Designing a nanobody against the flagellar export chaperone FlgN

Target, FlgN from Planctomycetota (possibly one domain of the protein): MTPARMDSKVDALVAALDEDIRHTESTLSQLDALRGLIIKRDDAALEELLHGLKQEAESRAAAARRREAIRKDLADEMGCDLGAMTLSALKDALSGPRRQAVADRQMRLRSLIDHLKREYALTSALVADCARFNRSLMRAFFGLDAKGQTTYSARGAARHQADAALVNLHY

Starting nanobody, numbered sequentially along the chain: DVQLVESGGGLVQPGGSLRLSCAASESIFINKANAWYRQGPGEQRELVAVIMRGGTTNYADSVKGRFTISRDNAKNMVYLLMSNLRPEDTAVYYCNRWNAPPWGQGTQVTVSS

Co-folded model of the target and the binder:
């Protein structure tokens, strides 16, 4: 593998990480708006926002698949086992501007994921305390695994959604 | 399944040179990246040098220009040539398939002032 080909693939990975960042920032913004709409009891705006959250989750999954394909290609070309090709490993093998580009995205993503976990927990707590929230909100936020149950665990359900968002991350 | 044996460490004066060697099974070095790491007293293990499948190399800033990683596929060996050694290069040195288990016992390099 030539240095120019490797550099091009690292640049593609950085672009894919920027997609992950944008999608995560969008999700955080939507969660902030969601809490506001729950408090104001604007059911029509709430329903539209929940639809947007579902669409955003689908877009994030698609971006994650693209990122993983690039990571696999880099691992094969560099001669690294796929399980060992983390952003930390890649960063340590790079130098100059590309090392910094990877390090910056790694740091930003770690911070955003921690923030996302907190925002899901906060939103879940609000939903659990609100006596007037509707059935659609509960189904969308607590997921399909709550089907058939009438009691809610705000902490458990919120953790499941945040954990699902994090399951395929190799940062 | 894979065994890594580092050798060539020892006590050396500042400004001196050493060549570290790494022996491994045939399957570990063929078509794979190889790397040298080091761990000083009370420190985290850090990457020192890497040689990719295609022969491209990269080095930690602290050793660039002084250390050279190489390999001999015919002998199934990976080397680290260390020149102009400094006391801060004192550490246990490990070879590895780039951040992948297993790790060997390492070889001690001590640069005395």
């Amino acid at each position: 593998m030539t240095p120019a080909r490797m550099d091009s693939k690292v640049d593609a990975l950085v672009a894919a990480l920027d997609e992950d960042i944008r999608h995560t920032e969008s999700t955080l913004s939507q969660l902030d708006a969601l809490r506001g709409l729950i408090i104001k009891r604007d059911d029509a705006a709430l329903e539209e926002l929940l639809h947007g959250l579902k669409q955003e989750a689908e877009s994030r999954a698609a971006a994650a698949r693209r990122r993983e394909a690039i990571r696999k290609d880099l691992a094969d070309e560099m001669g690294c086992d796929l399980g060992a090709m983390t952003l930390s490993a890649l960063k340590d093998a790079l130098s100059g501007p590309r090392r910094q580009a990877v390090a910056d995205r790694q740091m930003r993503l770690r911070s955003l994921i921690d923030h996302l976990k907190r925002e899901y927990a906060l939103t879940s707590a609000l939903v659990a305390d609100c006596a007037r929230f509707n059935r659609s909100l509960m189904r969308a936020f607590f997921g399909l695994d709550a089907k058939g149950q009438t009691t809610y665990s705000a902490r458990g359900a919120a953790r499941h959604q945040a954990d699902a968002a994090l399951v395929n991350l190799h940062y | 399944d894979v065994q890594l044996v580092e050798s060539g460490g020892g006590l050396v004066q500042p400004g001196g040179s050493l060549r570290l060697s790494c022996a491994a099974s045939e399957s570990i070095f063929i078509n794979k990246a190889n790397a040298w790491y080091r761990q000083g007293p009370g420190e985290q293990r850090e990457l020192v040098a890497v040689i990719m499948r295609g022969g491209t190399t990269n080095y930690a800033d602290s050793v660039k220009g002084r250390f050279t990683i190489s390999r001999d596929n015919a002998k199934n060996m990976v080397y680290l040539l260390m020149s102009n050694l400094r006391p801060e290069d004192t550490a246990v040195y490990y070879c590895n398939r780039w951040n992948a288990p297993p790790w060997g016992q390492g070889t001690q390099v001590t640069v005395s002032s």

All structures and outcomes here come from computation, and none reflects a measured affinity.

1. What does M52F, in the nanobody's CDR2, do to the starting design? Prediction: computed binding goes up. The phenylalanine packs against target M6, M78 and A93, just as the methionine did, so its rigid ring may simply fill this hydrophobic patch better. Elsewhere, binder L47 gains contact with target A93, binder W98 reaches target L90, and binder N99 forms a hydrogen bond to the target's A84 backbone. Binder N58 gives up its packing on target A93 and its bond to the L94 backbone. This variant becomes the baseline.

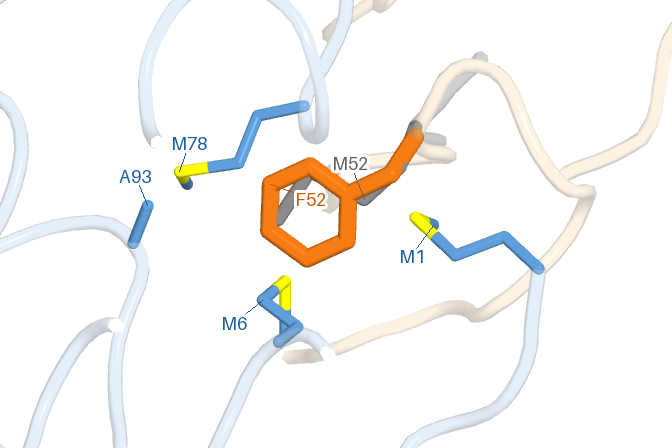
M52F beside target M1, M6, M78 and A93, with the old side chain gray, the new one orange and target residues blue. These views use one predicted model apiece and draw its polar contacts as dashes; only those that persist from model to model count as bonds in the text.

2. How does T56I, also in CDR2, compare with the new baseline? Prediction: the replacement is neutral. Threonine only grazes target M1, T2 and P3, whereas isoleucine packs against them and against M6. Added hydrophobic contact at the target's N-terminus apparently counts for little, and T56 stays.

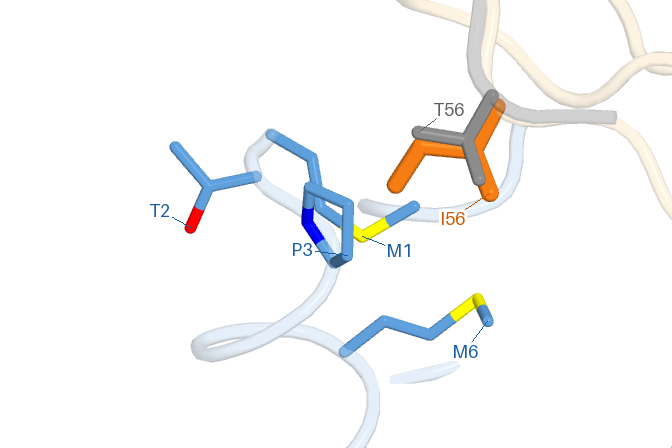
T56I with target M1, T2, P3 and M6.

3. What follows from R53N in CDR2? Prediction: a large loss. The arginine forms a salt bridge with target D76 and a hydrogen bond to that residue's backbone. It also packs on target G79, while its own main chain bonds to that of target M78. Asparagine, shorter and uncharged, keeps none of this and merely brushes target E77 and M78. The arginine's reach and charge both seem useful here, and it is retained.

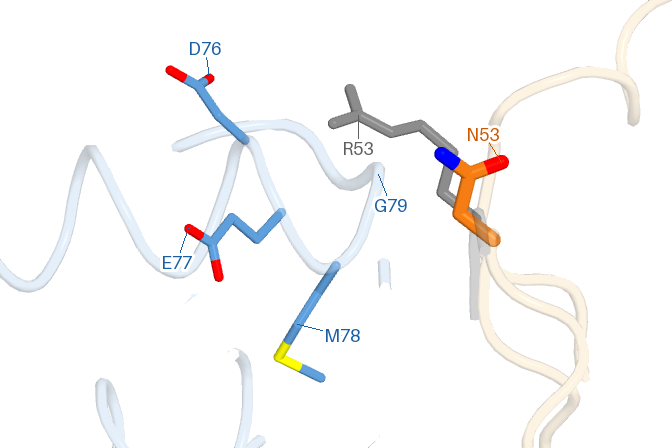
R53N with target D76, E77, M78 and G79.

4. What is the effect of W98E in CDR3? Prediction: computed binding drops sharply. The tryptophan lies against a hydrophobic surface made of target M78, C80, M85, A89, L90 and A93. With glutamate, the nanobody cannot be placed reliably, so there are no new contacts to read. Removing a broad ring and putting a charge against nonpolar side chains is the likely cost. The baseline stands.

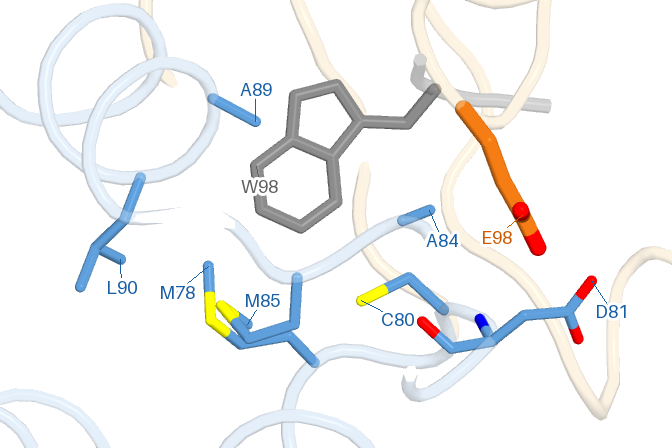
W98E laid onto the baseline's pose, with target M78, C80, D81, A84, M85, A89 and L90.

5. How does A33E, in CDR1, fare? Prediction: it is strongly deleterious. The alanine makes a main-chain hydrogen bond with target G79, and the glutamate variant has no dependable binding mode. Glutamate could in principle form the same bond, which suggests that its larger, charged side chain does not fit where the two backbones meet. A33 is kept.

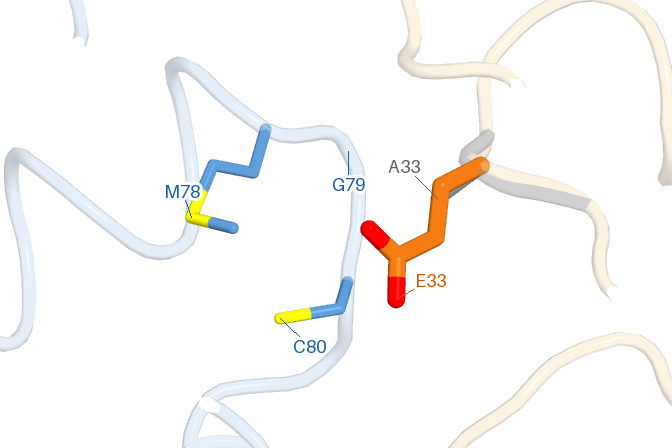
A33E superimposed on the baseline's pose, with target M78, G79 and C80.

6. What happens with an aromatic residue at CDR2 position 53, in R53Y? Prediction: computed binding falls steeply. Tyrosine preserves the main-chain hydrogen bond with target M78, but the salt bridge and hydrogen bond to target D76 disappear, along with the packing on G79. Bulk and a backbone bond appear insufficient to stand in for arginine, so the variant is set aside.

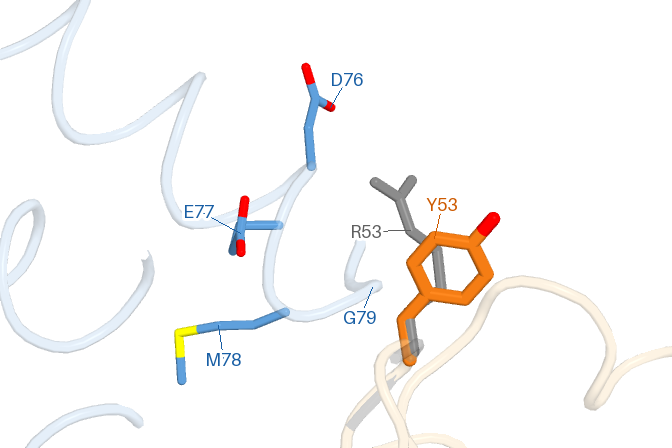
R53Y with target D76, E77, M78 and G79.

7. And with an aliphatic residue there, in R53L? Prediction: a loss, though a smaller one than with asparagine or tyrosine. Leucine packs on target M78 and G79, but has neither the interactions with D76 nor the main-chain bond to M78. Its packing may partly replace that of arginine's hydrocarbon stem. Every replacement tried here gives up target D76, which points to a role for the charged tip. R53 remains.

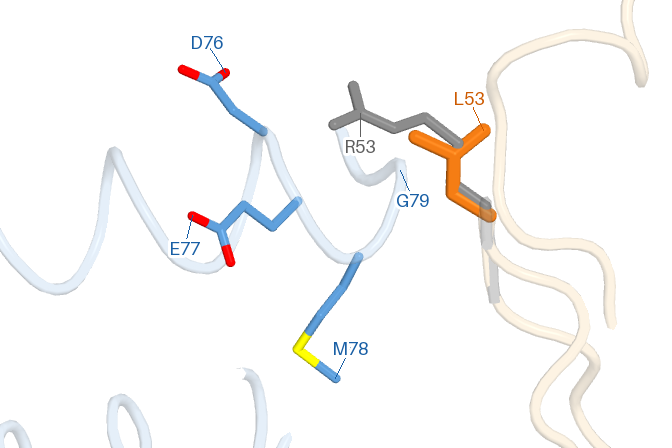
R53L with target D76, E77, M78 and G79.

8. What comes of removing a CDR2 side chain with T56G? Prediction: computed binding is essentially unchanged. The threonine's faint contact with target M1, T2 and P3 goes, and glycine makes no lasting contact of its own. Since isoleucine is neutral too, this position seems to contribute little whether it touches the target or not. The baseline keeps its threonine.

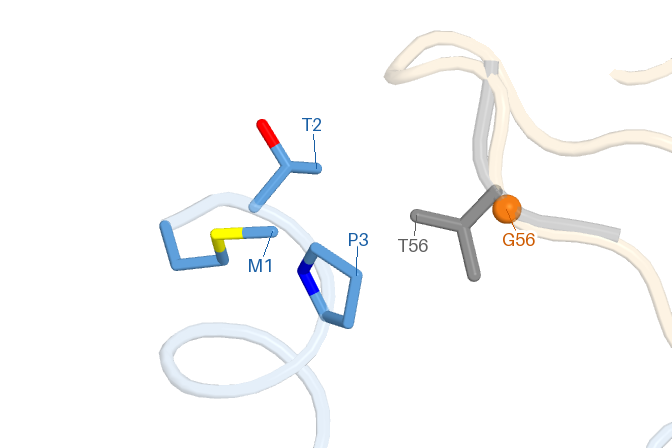
T56G with target M1, T2 and P3.

9. How does the design respond to N58I in CDR2? Prediction: with a large loss. In the baseline, the asparagine hydrogen-bonds to the backbone of target A93 and to target S95, where a helix gives way to a loop. Isoleucine is similar in size but has no polar side-chain atoms, and the variant yields no trustworthy complex. Those hydrogen bonds probably help to position the nanobody, and N58 is retained.

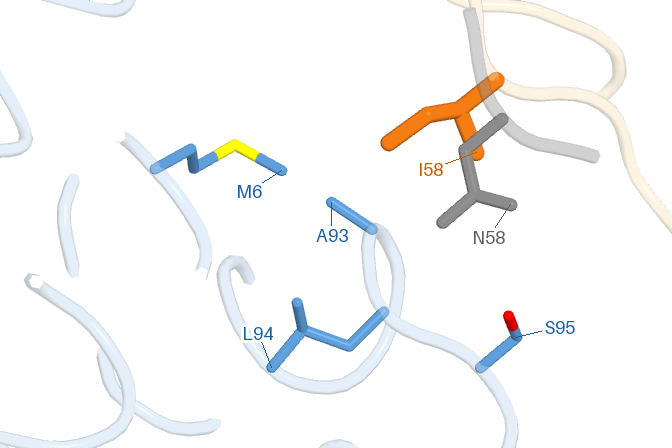
N58I with target M6, A93, L94 and S95.

10. What does N31G do in CDR1? Prediction: no appreciable change. Asparagine and glycine alike only skim target G79. The side chain seems to have little part in the interface, and the baseline carries on with N31.

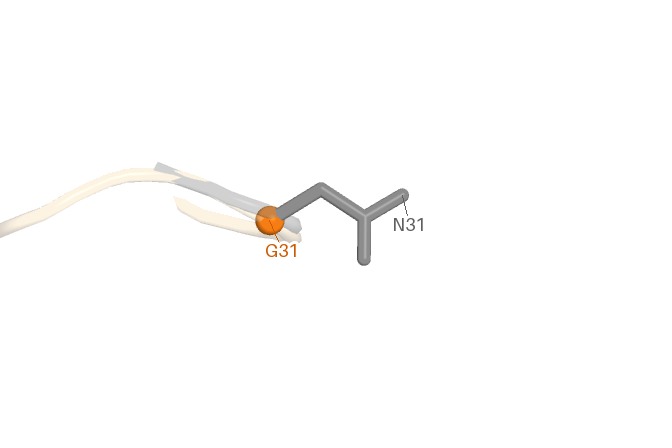
N31G, with no target residue near enough to be drawn.

11. What is the result of F52Q in CDR2? Prediction: the replacement is heavily deleterious. Glutamine still packs on target M78 but loses the phenylalanine's contacts with M6 and A93. The neighbours shift too: binder L47 leaves target A93, binder W98 leaves target L90, and binder N58 trades its bond to target S95 for one to the D92 backbone and packing on A93. A polar amide seems a poor match for this nonpolar patch, so F52 stays.

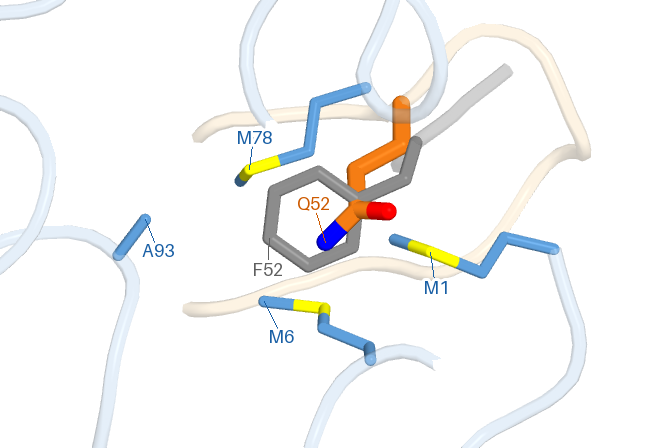
F52Q with target M1, M6, M78 and A93.

12. Where does K32Y, in CDR1, leave the design? Prediction: about level with the baseline. The lysine forms a salt bridge with target D81, while tyrosine makes only glancing contact with target G79, C80 and D81. Either the bridge is worth little or the ring compensates for it, and this variant alone cannot say which. It is not adopted.

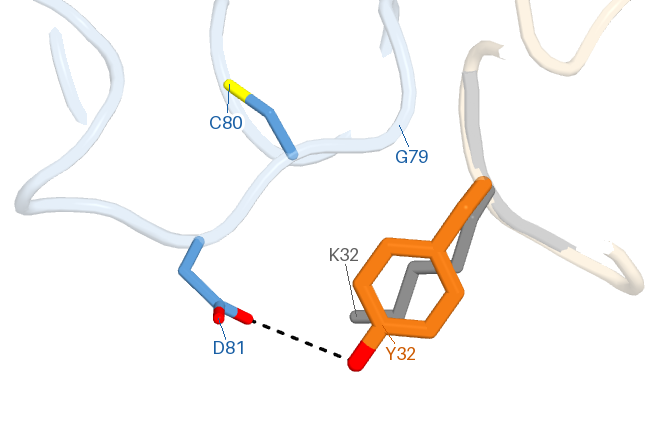
K32Y with target G79, C80 and D81.

13. What about a small side chain at the same position, in K32A? Prediction: neutral again. Alanine also gives up the salt bridge to target D81 and scarcely reaches target G79. With no ring to compensate, the simpler reading is that the bridge is dispensable, as ion pairs exposed to water often are. K32 stays in the baseline.

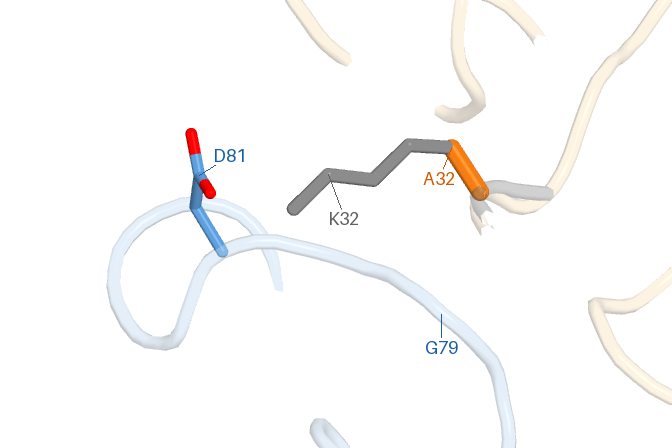
K32A with target G79 and D81.

14. How does A33P in CDR1 turn out? Prediction: computed binding goes far down. As with glutamate, no reliable placement on the target emerges. Proline lacks a backbone NH and restricts the chain's shape, either of which could upset the alanine's main-chain bond with target G79. Together, the two replacements suggest a close fit with little tolerance for added bulk or altered geometry. A33 remains.

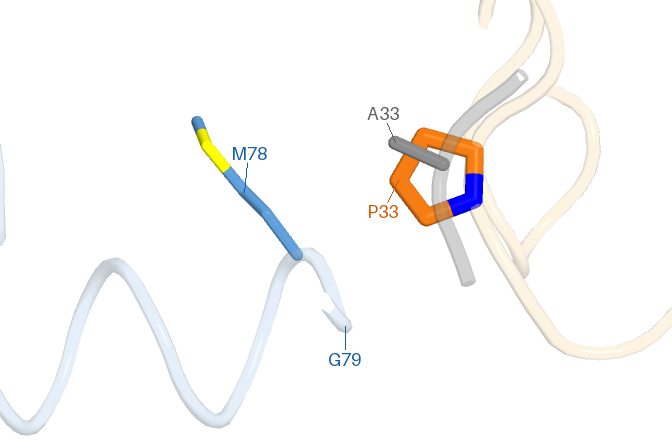
A33P with target M78 and G79.

15. What is the consequence of N99Y in CDR3? Prediction: a large loss. The asparagine hydrogen-bonds to the backbone of target A84 and packs on A89. Tyrosine keeps the A89 contact and adds packing and a hydrogen bond with target D92, but gives up A84. Binder L47 also loses target A93, and binder N58 its bond to target S95. The longer side chain may nudge the nanobody out of position, at a cost its new contacts do not repay. N99 is kept.

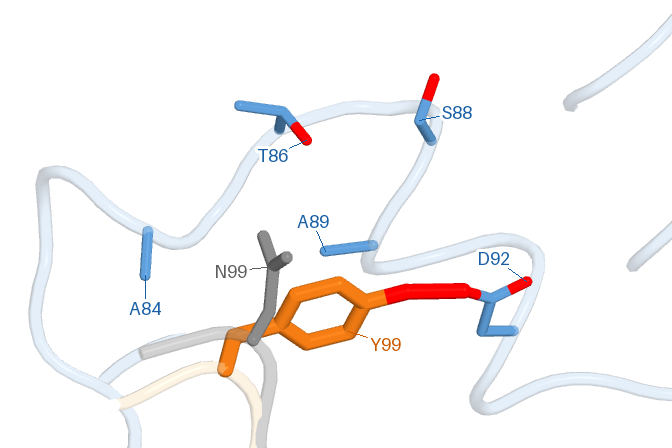
N99Y with target A84, T86, S88, A89 and D92.

16. What does W98F, in CDR3, bring? Prediction: a gain. Phenylalanine keeps the tryptophan's packing on target M78, C80, A89 and A93, while no longer touching M85 or L90. The contacts alone do not explain the improvement, though a smaller, wholly nonpolar ring may sit more comfortably here. This variant, carrying M52F and W98F, becomes the baseline.

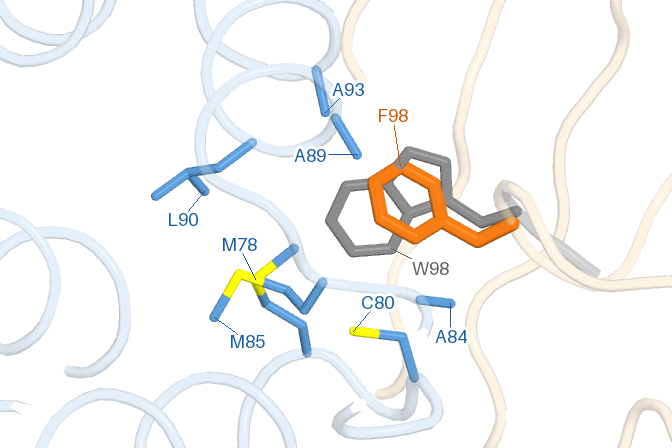
W98F with target M78, C80, A84, M85, A89, L90 and A93.

17. How does N58H in CDR2 compare with this baseline? Prediction: computed binding goes down. Histidine bonds to the backbone of target D92 and packs on A93 and L94, in place of the asparagine's bonds to the A93 backbone and S95. Meanwhile binder F52 loses target A93, and binder F98 loses target M78. Being polar may make histidine less damaging than isoleucine was, but its ring seems to disturb the packing nearby. N58 stays.

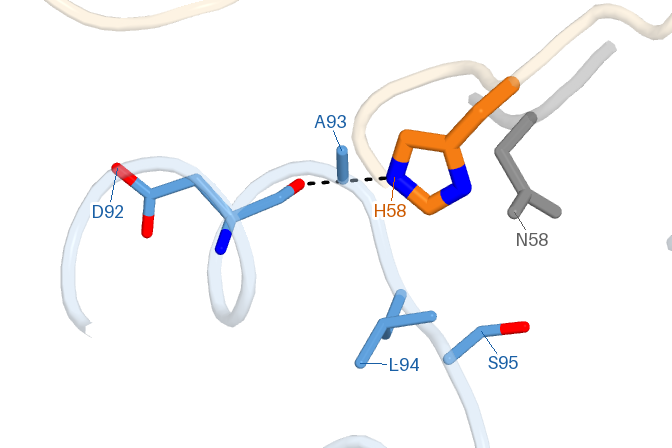
N58H with target D92, A93, L94 and S95.

18. What happens with F52V in CDR2? Prediction: it is strongly deleterious. Like glutamine, valine holds on to target M78 but misses M6 and A93. Binder N58 gains packing on target A93 and a bond to the L94 backbone, while binder L47 loses target A93 and binder N99 its bond to the target's A84 backbone. Hydrophobicity alone is apparently not enough, and the side chain must also span the patch. F52 is retained.

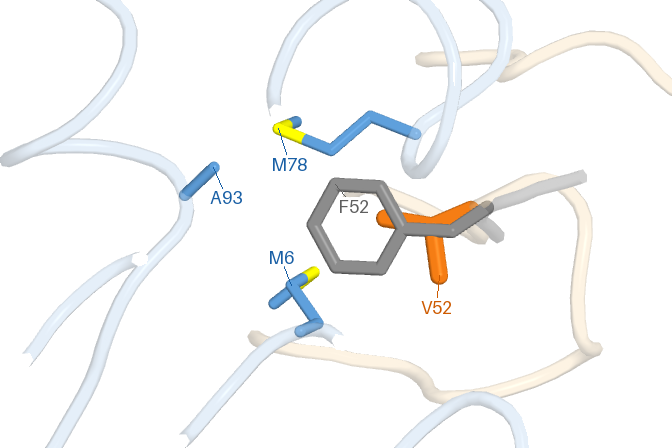
F52V with target M6, M78 and A93.

The best design overall is variant 16, which combines M52F and W98F. It shows a large predicted gain over the start, and its interface is modelled with moderate confidence.

Final sequence: DVQLVESGGGLVQPGGSLRLSCAASESIFINKANAWYRQGPGEQRELVAVIFRGGTTNYADSVKGRFTISRDNAKNMVYLLMSNLRPEDTAVYYCNRFNAPPWGQGTQVTVSS

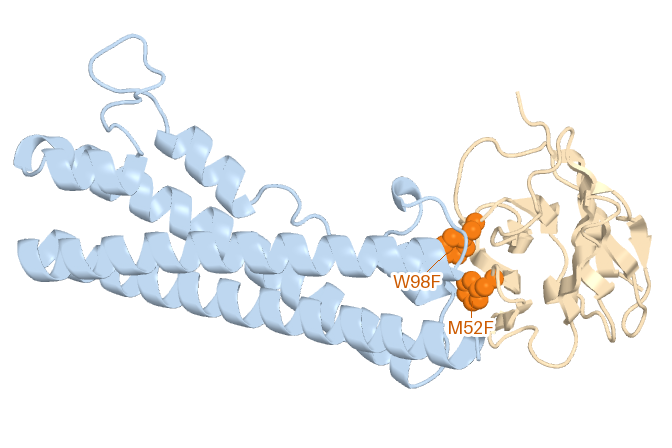
The whole final complex, with the target pale blue, the nanobody pale orange and the side chains that differ from the start as orange spheres.

Against this FlgN surface, the predictions favor a hydrophobic core built around target M78 and A93. Phenylalanine is the best residue tried at both binder position 52, which also reaches target M6, and position 98, which also covers target C80 and A89. Binder L47 and V50 add packing on target A93, though neither was varied.

Around that core, the predictions favor residues that meet the target's backbone. These are a small alanine at binder position 33 against target G79, asparagine at 58 for target A93 and S95, and asparagine at 99 for target A84. Arginine is preferred at binder position 53, where it bonds to the target's M78 backbone and packs on G79, although its contacts with target D76 are not evident in the final model.

The changes to avoid, by these predictions, are a short or polar side chain at binder position 52, an acidic one at 98, glutamate or proline at 33, and uncharged substitutes for R53. Exchanging either asparagine for a hydrophobic or ring-bearing residue is also disfavored. Binder positions 31, 32 and 56 tolerate the replacements tried, and neither the salt bridge from K32 to target D81 nor extra packing on the target's N-terminus makes an evident difference to computed binding.